# Antibody Fv edits against a Shinella HEAT repeat protein

The target was a HEAT repeat protein from Shinella: MNRSYWSRPVTFETTTLGVYRTISSTAEAARVLLDDWPVDEGAAWSVAQQKCLVALEGGIDHEEARQAFLKAAEEAGVFVRDS

The starting Fv, numbered sequentially along its heavy chain (HC) and light chain (LC), was: VH: EVQLVESGGGLVQPGGSLRLSCAASGFTFSDYDMNWVRQAPGKGLEWVGEIKNVLNFYTTHYAESVKGRFTISRDDSKNSLYLQMNSLKTEDTAVYYCARYVQEINEGPYLVQYFDPWGQGTTVTVSS VL: DIVMTQTPLSLSVTPGQPASISCKSSQSITLNDMFNMLNWVLQKPGQSPQRLIYEASNRHSGVPDRFSGSGSGTDFTLKISRVEAEDVGVYYCMQYYDDITFGQGTKLEIK

Modelled complex:
Amino acid sequence: MNRSYWSRPVTFETTTLGVYRTISSTAEAARVLLDDWPVDEGAAWSVAQQKCLVALEGGIDHEEARQAFLKAAEEAGVFVRDS
Amino acid sequence: EVQLVESGGGLVQPGGSLRLSCAASGFTFSDYDMNWVRQAPGKGLEWVGEIKNVLNFYTTHYAESVKGRFTISRDDSKNSLYLQMNSLKTEDTAVYYCARYVQEINEGPYLVQYFDPWGQGTTVTVSS
Amino acid sequence: DIVMTQTPLSLSVTPGQPASISCKSSQSITLNDMFNMLNWVLQKPGQSPQRLIYEASNRHSGVPDRFSGSGSGTDFTLKISRVEAEDVGVYYCMQYYDDITFGQGTKLEIK
């Protein structure tokens, strides 16, 4: 069965300073990487998009997509606020 | 008040088809995954399947016992969940519940998930 | 599939006495040794199921404090410190670690 939710959600700063967003699914992450990301290039950014698509199709664990998203955030200088 | 009301149950012969509906009210239906859970007479609860919310592309998943025979769908504009049951078997005889699947972040870093509410159920009897 | 095994399947209790229900999973359902992906559900006679306990040990709103849950890994327990007549029904454990599966249910009766 495909479980698209991340048991540990991610809260990050958006492209608007001081505005935070929390996402809890691979689908939400894919939308963020496509529509609301501060850059349109980067190795980790490209890998995160690919991992999200493969996970949504059932090809990998959704946690792998979550980890790839976190690496893309690090690459792009997107601040992730842990709980 | 958050409510789920199932309908469409009845008597059907083996090999027949039936379509169940679940009407939702009191919450933003499109935000939630929806599930079907059934209970055979005198037996426990058995998960039947799910349909994800719009953000998760309405993907569906089914218990192996119903895969290929049952189809879950939803119409967010009508706040409605459906279960199309084909090739029905006597072992499909049960009360069918719809249930809203809730996800929330409580005090910890983890996403808590549970069913709330459950509908009142609709009875399907598959008998010769 | 993760198999959830409840014991006992039936329990008769004198009012005011404690009750204990065991739920054992075929594999660990505790993420990172911290997050128990286990719920308890109650179905009272003639009613649909209702939420009771989430994350193994947390009572949902409106659930009396005589209900408590504990456990981790593969072994979980629901306890009722003083059983009351309104507690009659069937108690199910439920996991959502991988797919969704329920235990067989434990029927609680008053004797």

All structures and outcomes were computed rather than measured, with each effect derived by comparing predicted interfaces.

## HC E50Y

The first candidate put tyrosine in place of HC E50, a CDR-H2 glutamate that lay against target M1. The edit was predicted to be strongly unfavorable for binding. The tyrosine could not be placed reliably, but its ring may have crowded the target's N-terminus, or the lost charge may have mattered.

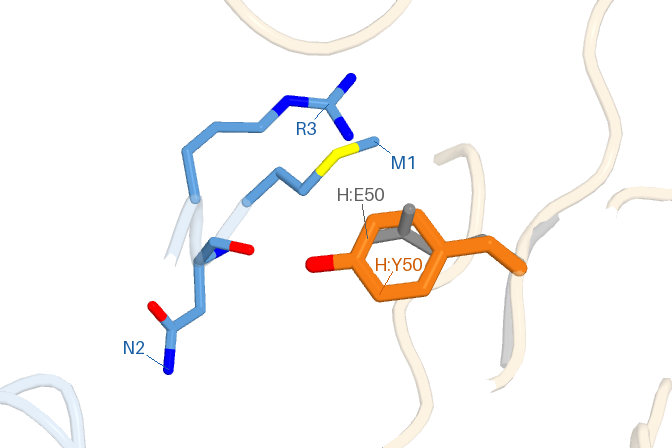
HC E50Y is overlaid on the earlier pose near target M1, N2 and R3, with the old side chain gray, the new one orange and target residues blue. In every panel, a dashed line is a polar contact in that particular model; some don't hold up in repeat predictions, and the text doesn't count them.

## HC D33V/P109M

HC D33 in CDR-H1 hydrogen-bonded to and rested against target Y5, while HC P109 in CDR-H3 contacted target R8. Benchmarked against the running best, the D33V/P109M variant ranked far lower for predicted binding. Its pose was uncertain. Valine could not have kept the aspartate's side-chain hydrogen bonding, although either edit may have caused the drop.

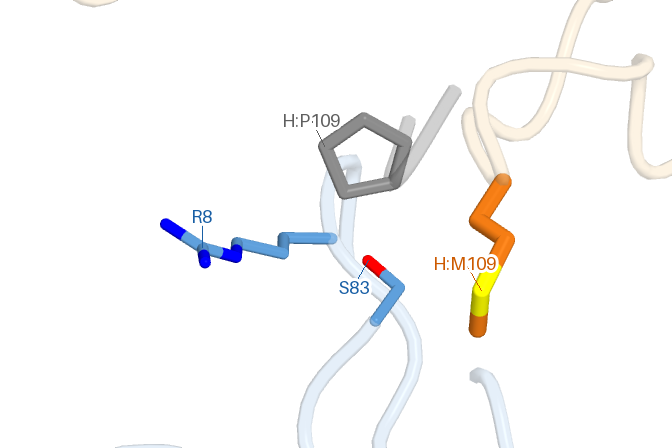
HC P109M is overlaid on the earlier pose near target R8 and S83.

## HC K52E / LC D98F

This candidate reversed the charge of HC K52, which grazed target S4 and Y5, and put phenylalanine at LC D98, a CDR-L3 residue just reaching target M1. In comparison to the running best, it showed a loss of predicted affinity. No dependable pose emerged, and the faint original contacts did not explain the loss.

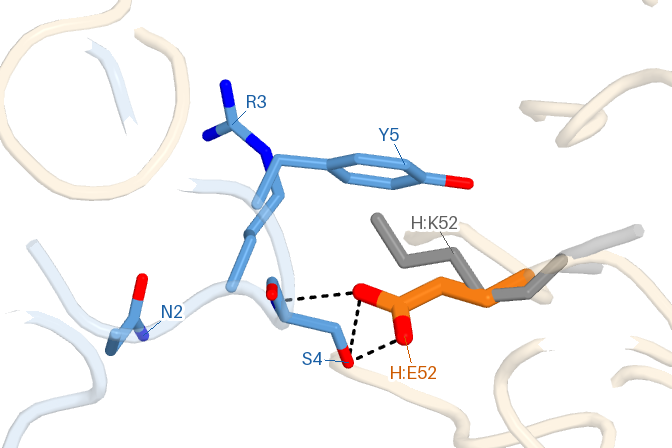
HC K52E is shown with target N2, R3, S4 and Y5.

## LC I100L

LC I100 in CDR-L3, in marginal contact with target M1, became leucine. The edit was neutral for predicted binding and was not kept. Leucine only brushed target N2, suggesting that neither isomer contributed much at this edge.

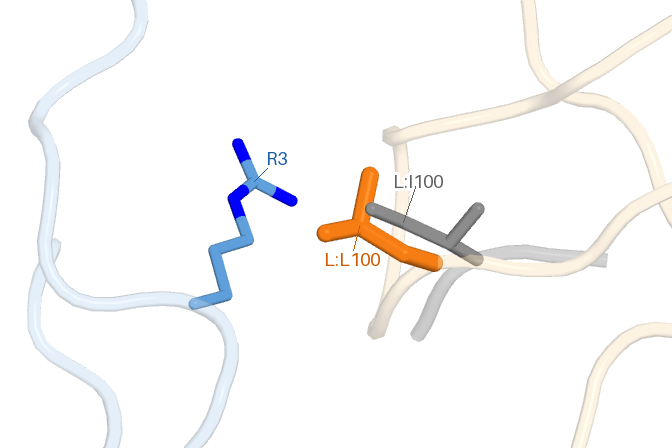
LC I100L is shown with target R3.

## HC Y110F

The edit removed the hydroxyl from HC Y110, a CDR-H3 residue lying along target S7 and R8. Against the running best, the variant ranked lower for modelled binding. Its contacts could not be assigned with confidence. The hydroxyl may have suited these polar surroundings, though it had shown no hydrogen bond to the target.

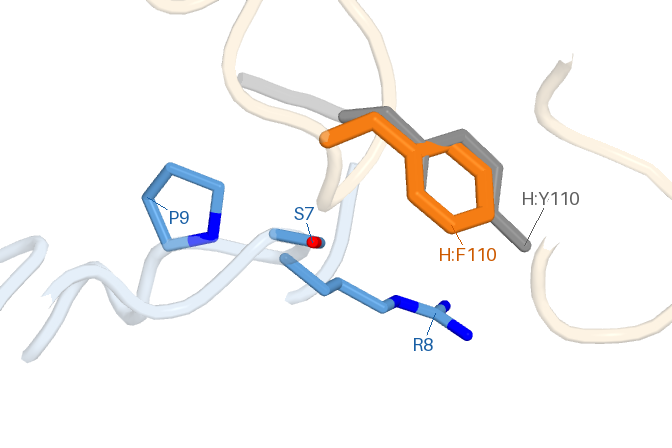
HC Y110F is overlaid on the earlier pose near target S7, R8 and P9.

## HC Q103E

HC Q103 in CDR-H3, which leaned on target Y5, became glutamate. The binder carrying this edit lost predicted affinity relative to the running best. There was no reliable pose, but because the two side chains are similar in shape, the added negative charge was the likelier cause.

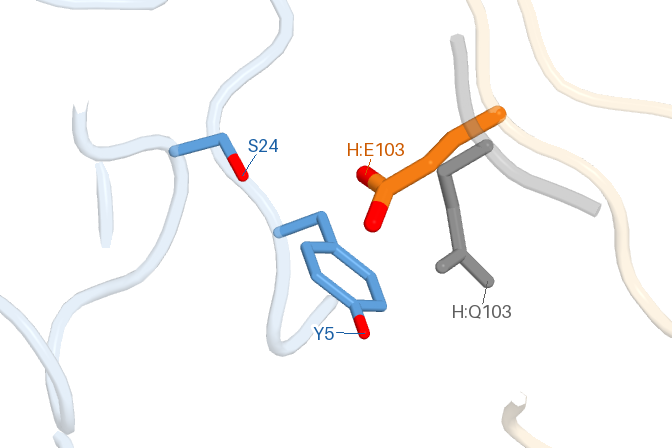
HC Q103E is shown with target Y5 and S24.

## HC E50L

HC E50, the glutamate against target M1, was changed to leucine. This was highly unfavorable for computed binding and left the pose unresolved. With aromatic and aliphatic replacements both faring badly, the position probably needed the carboxylate's charge or polarity.

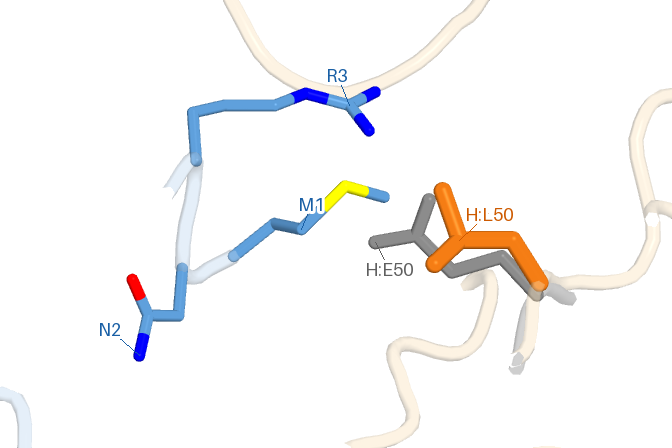
HC E50L is overlaid on the earlier pose near target M1, N2 and R3.

## HC V54A / LC D99L

Alanine replaced HC V54, which skimmed target R31 from CDR-H2, and leucine replaced LC D99, which sat against target M1 and hydrogen-bonded to its backbone from CDR-L3. The candidate ranked below the running best for predicted binding. Its geometry was uncertain. Losing the bond to target M1 was a plausible cost, but the edits were not tested separately.

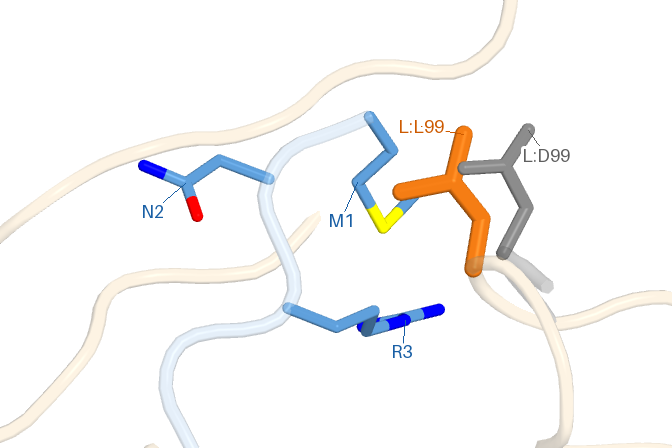
LC D99L is overlaid on the earlier pose near target M1, N2 and R3.

## HC V54D / LC L31V

Here HC V54, at the fringe of target R31, became aspartate, and LC L31 in CDR-L1, scarcely touching target S7, became valine. In comparison to the running best, the binder showed a gain in predicted affinity, and both edits were carried forward.

HC D54 made a backbone hydrogen bond to target R31, and LC V31 settled against target S7. Packing was lost between HC W47 and target M1, and between HC L111 and target S7. An acid near the helical arginine, a closer fit at the serine, or both may have helped.

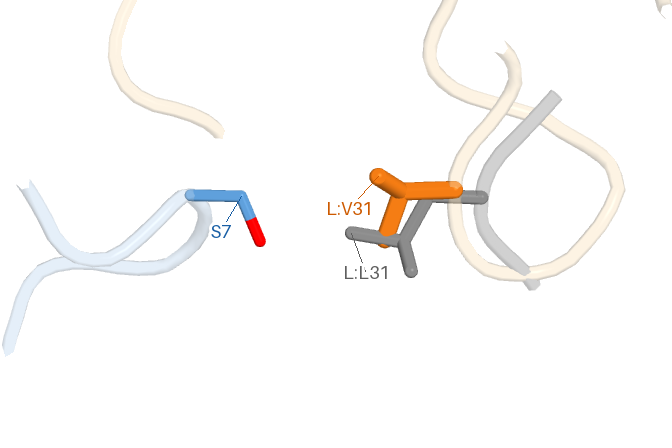
LC L31V is shown with target S7.

## HC L55K

Lysine replaced HC L55 in CDR-H2, which rested on target E28 and made a backbone hydrogen bond to target R31. The edit was neutral for modelled binding and was set aside. Lysine still lay against target E28, without that bond or a salt bridge, so its aliphatic stem perhaps stood in for leucine.

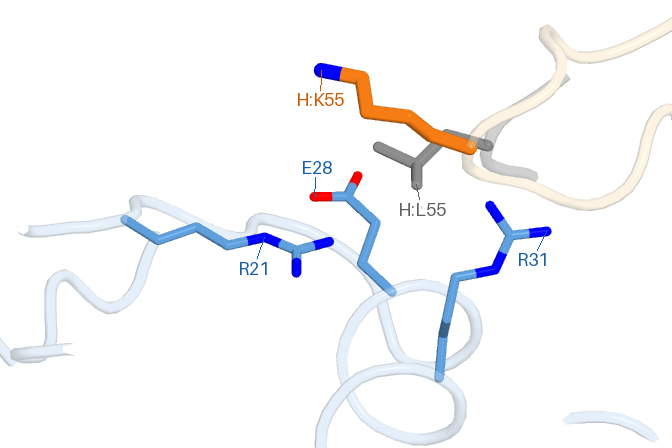
HC L55K is shown with target R21, E28 and R31.

## HC L111I

HC L111 in CDR-H3 contacted target Y5, P9 and S24 and shared a backbone-to-backbone hydrogen bond with target S7. Benchmarked against the running best, the isoleucine variant ranked lower for predicted binding.

Isoleucine kept the backbone bond but traded target Y5 for R8, and HC Q103 lost a hydrogen bond to target Y5. Earlier branching of the side chain may have disturbed the fit around that tyrosine. Gains elsewhere apparently did not compensate: an HC D54 salt bridge to target R31, HC Y101 packing against target Y5, and an HC Y110 hydrogen bond to target R8.

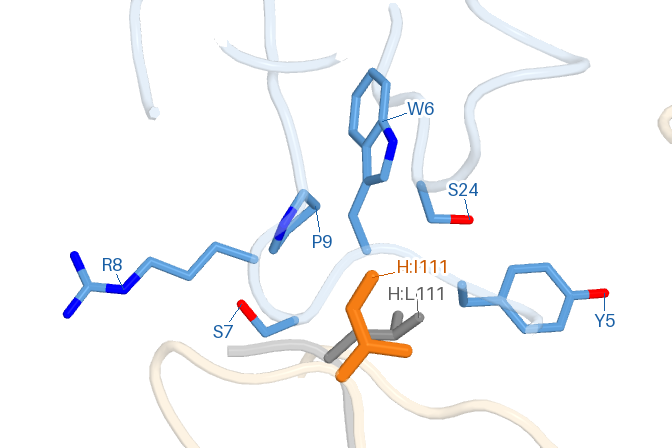
HC L111I is shown with target Y5 through P9 and S24.

## HC N56Y

Tyrosine replaced HC N56 in CDR-H2, which nestled against target Y5 and hydrogen-bonded to both it and target S25. The binder showed a large loss of expected affinity relative to the running best. No trustworthy pose was obtained, but the bulky ring probably could not reproduce asparagine's compact polar bridge.

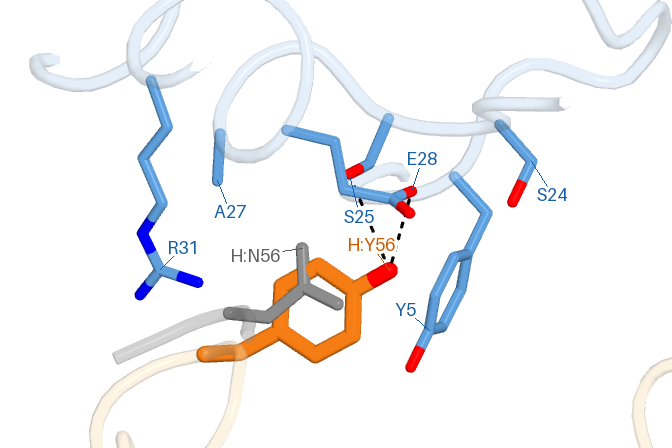
HC N56Y is shown with target Y5, S24, S25, A27, E28 and R31.

## HC Q103S

In the running best, HC Q103 both touched and hydrogen-bonded to target Y5. Shortening it to serine was neutral for predicted binding, and glutamine stayed. Serine hardly reached the tyrosine, which suggested that these contacts were dispensable and that glutamate had been penalized for its charge.

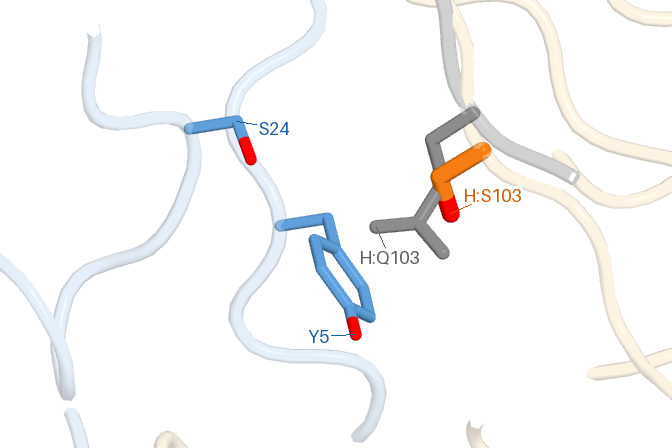
HC Q103S is shown with target Y5 and S24.

## LC V31E

LC V31, seated against target S7, became glutamate. The variant ranked higher for computed binding and became the running best. Glutamate kept the serine contact and added a salt bridge to target R3, while HC E50 gained a hydrogen bond to target N2. Its length and charge likely let it serve both residues of the target loop.

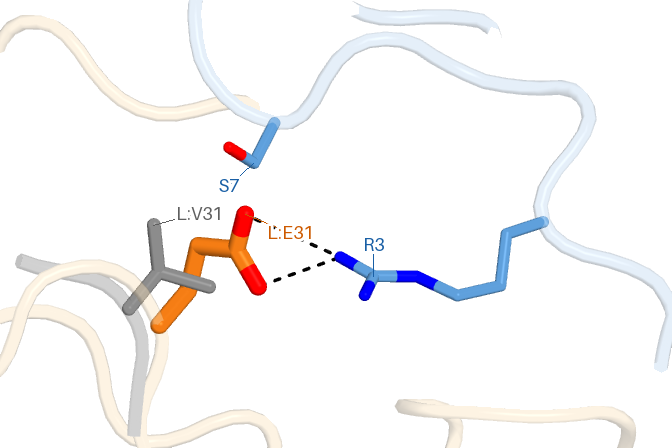
LC V31E is shown with target R3 and S7.

## HC F57Q / LC E31S

Glutamine replaced HC F57, a CDR-H2 ring covering target A27 and R31, and serine replaced LC E31, the partner of target R3 and S7. Compared with the running best, the binder showed a steep loss of predicted affinity.

Glutamine only grazed target R31, and serine hydrogen-bonded to target S7 but gave up the salt bridge. The backbone bonds from HC D54 and L55 to target R31 also vanished, as did the bond from HC E50 to target N2. The hold on both helix and loop seemed to loosen, and neither edit could be blamed alone.

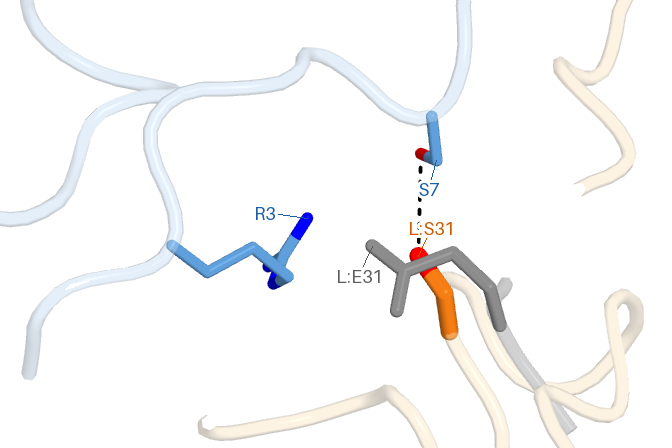
LC E31S is shown with target R3 and S7.

## HC P109G

HC P109, by now only lightly touching target S7, R8 and P9, became glycine. The edit was favorable for predicted binding and was carried forward. Glycine's own contacts were equally faint, but neighboring HC G108 gained a backbone hydrogen bond to target R8, while LC F35 no longer packed against target S7. Removing the proline ring may have freed CDR-H3 to form that bond.

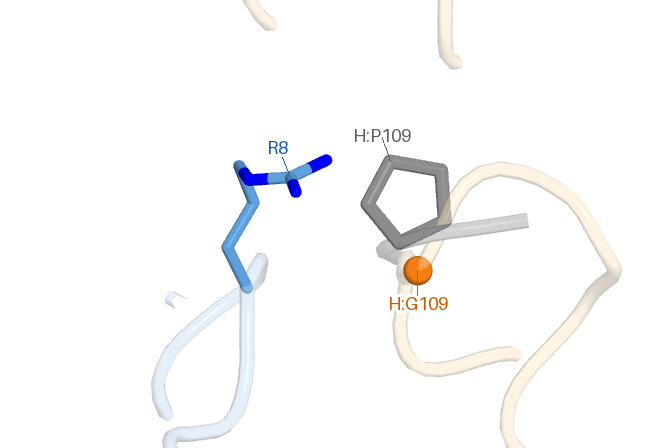
HC P109G is shown with target R8.

## LC Y97L/D98T

Both CDR-L3 residues lay against target R3, and LC Y97 also hydrogen-bonded to it through backbone and side chain. Benchmarked against the running best, the Y97L/D98T variant ranked lower for modelled binding. Leucine kept only the packing, threonine just reached target M1 and R3, and LC E31 lost its packing against target S7. The pair probably left the arginine short of polar partners.

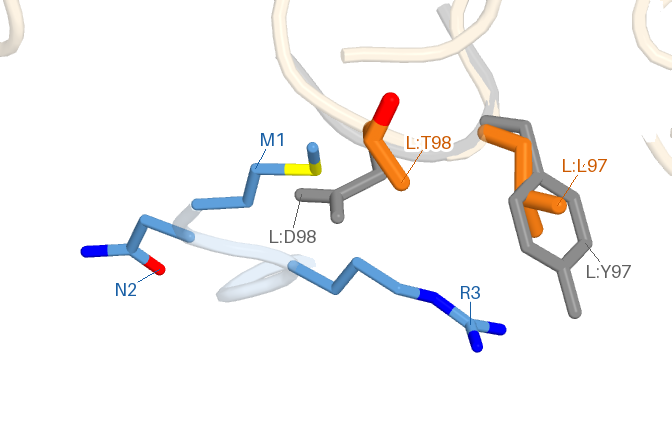
LC Y97L/D98T is shown with target M1, N2 and R3.

## HC V54D/P109G / LC L31E

The best design overall carried these edits, with LC position 31 reaching glutamate by way of valine. It ranked far above the start for predicted binding, and its interface was modelled with confidence.

Its sequence was: VH: EVQLVESGGGLVQPGGSLRLSCAASGFTFSDYDMNWVRQAPGKGLEWVGEIKNDLNFYTTHYAESVKGRFTISRDDSKNSLYLQMNSLKTEDTAVYYCARYVQEINEGGYLVQYFDPWGQGTTVTVSS VL: DIVMTQTPLSLSVTPGQPASISCKSSQSITENDMFNMLNWVLQKPGQSPQRLIYEASNRHSGVPDRFSGSGSGTDFTLKISRVEAEDVGVYYCMQYYDDITFGQGTKLEIK

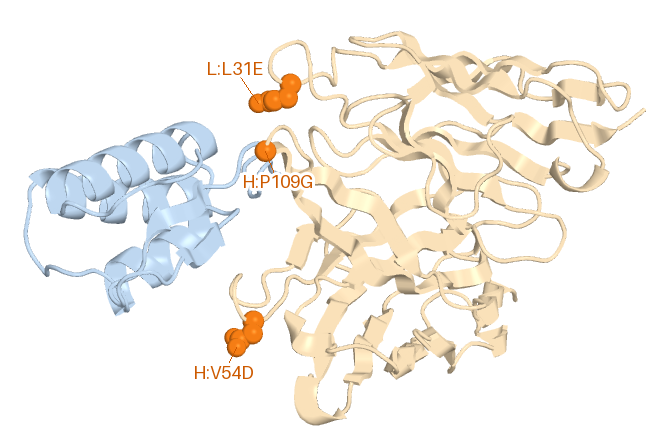
The whole complex is shown with the target pale blue, the binder pale orange and the side chains that differ from the start as orange spheres.

The predictions favored a binder that held the target's N-terminal loop together with the helix bearing target A27, E28 and R31. The target's arginines were best met by acids and hydrogen-bonding groups: LC E31, Y97 and D98 around target R3, HC D54 in a salt bridge with target R31, and the HC G108 backbone at target R8, apparently helped by glycine at HC 109. Target Y5 sat among compact polar residues, HC D33 and N56, along with HC K52 and L111. Aromatic HC F57 covered the helix, and HC Y110 lined the loop.

Single edits argued against hydrophobic replacements for HC E50, a bulky ring at HC 56, an acid at HC 103, phenylalanine at HC 110 and isoleucine at HC 111. The case for keeping HC D33, K52 and F57 and LC Y97, D98 and D99 was less certain because it rested on paired edits. HC L55K, HC Q103S and LC I100L were tolerated without predicted benefit.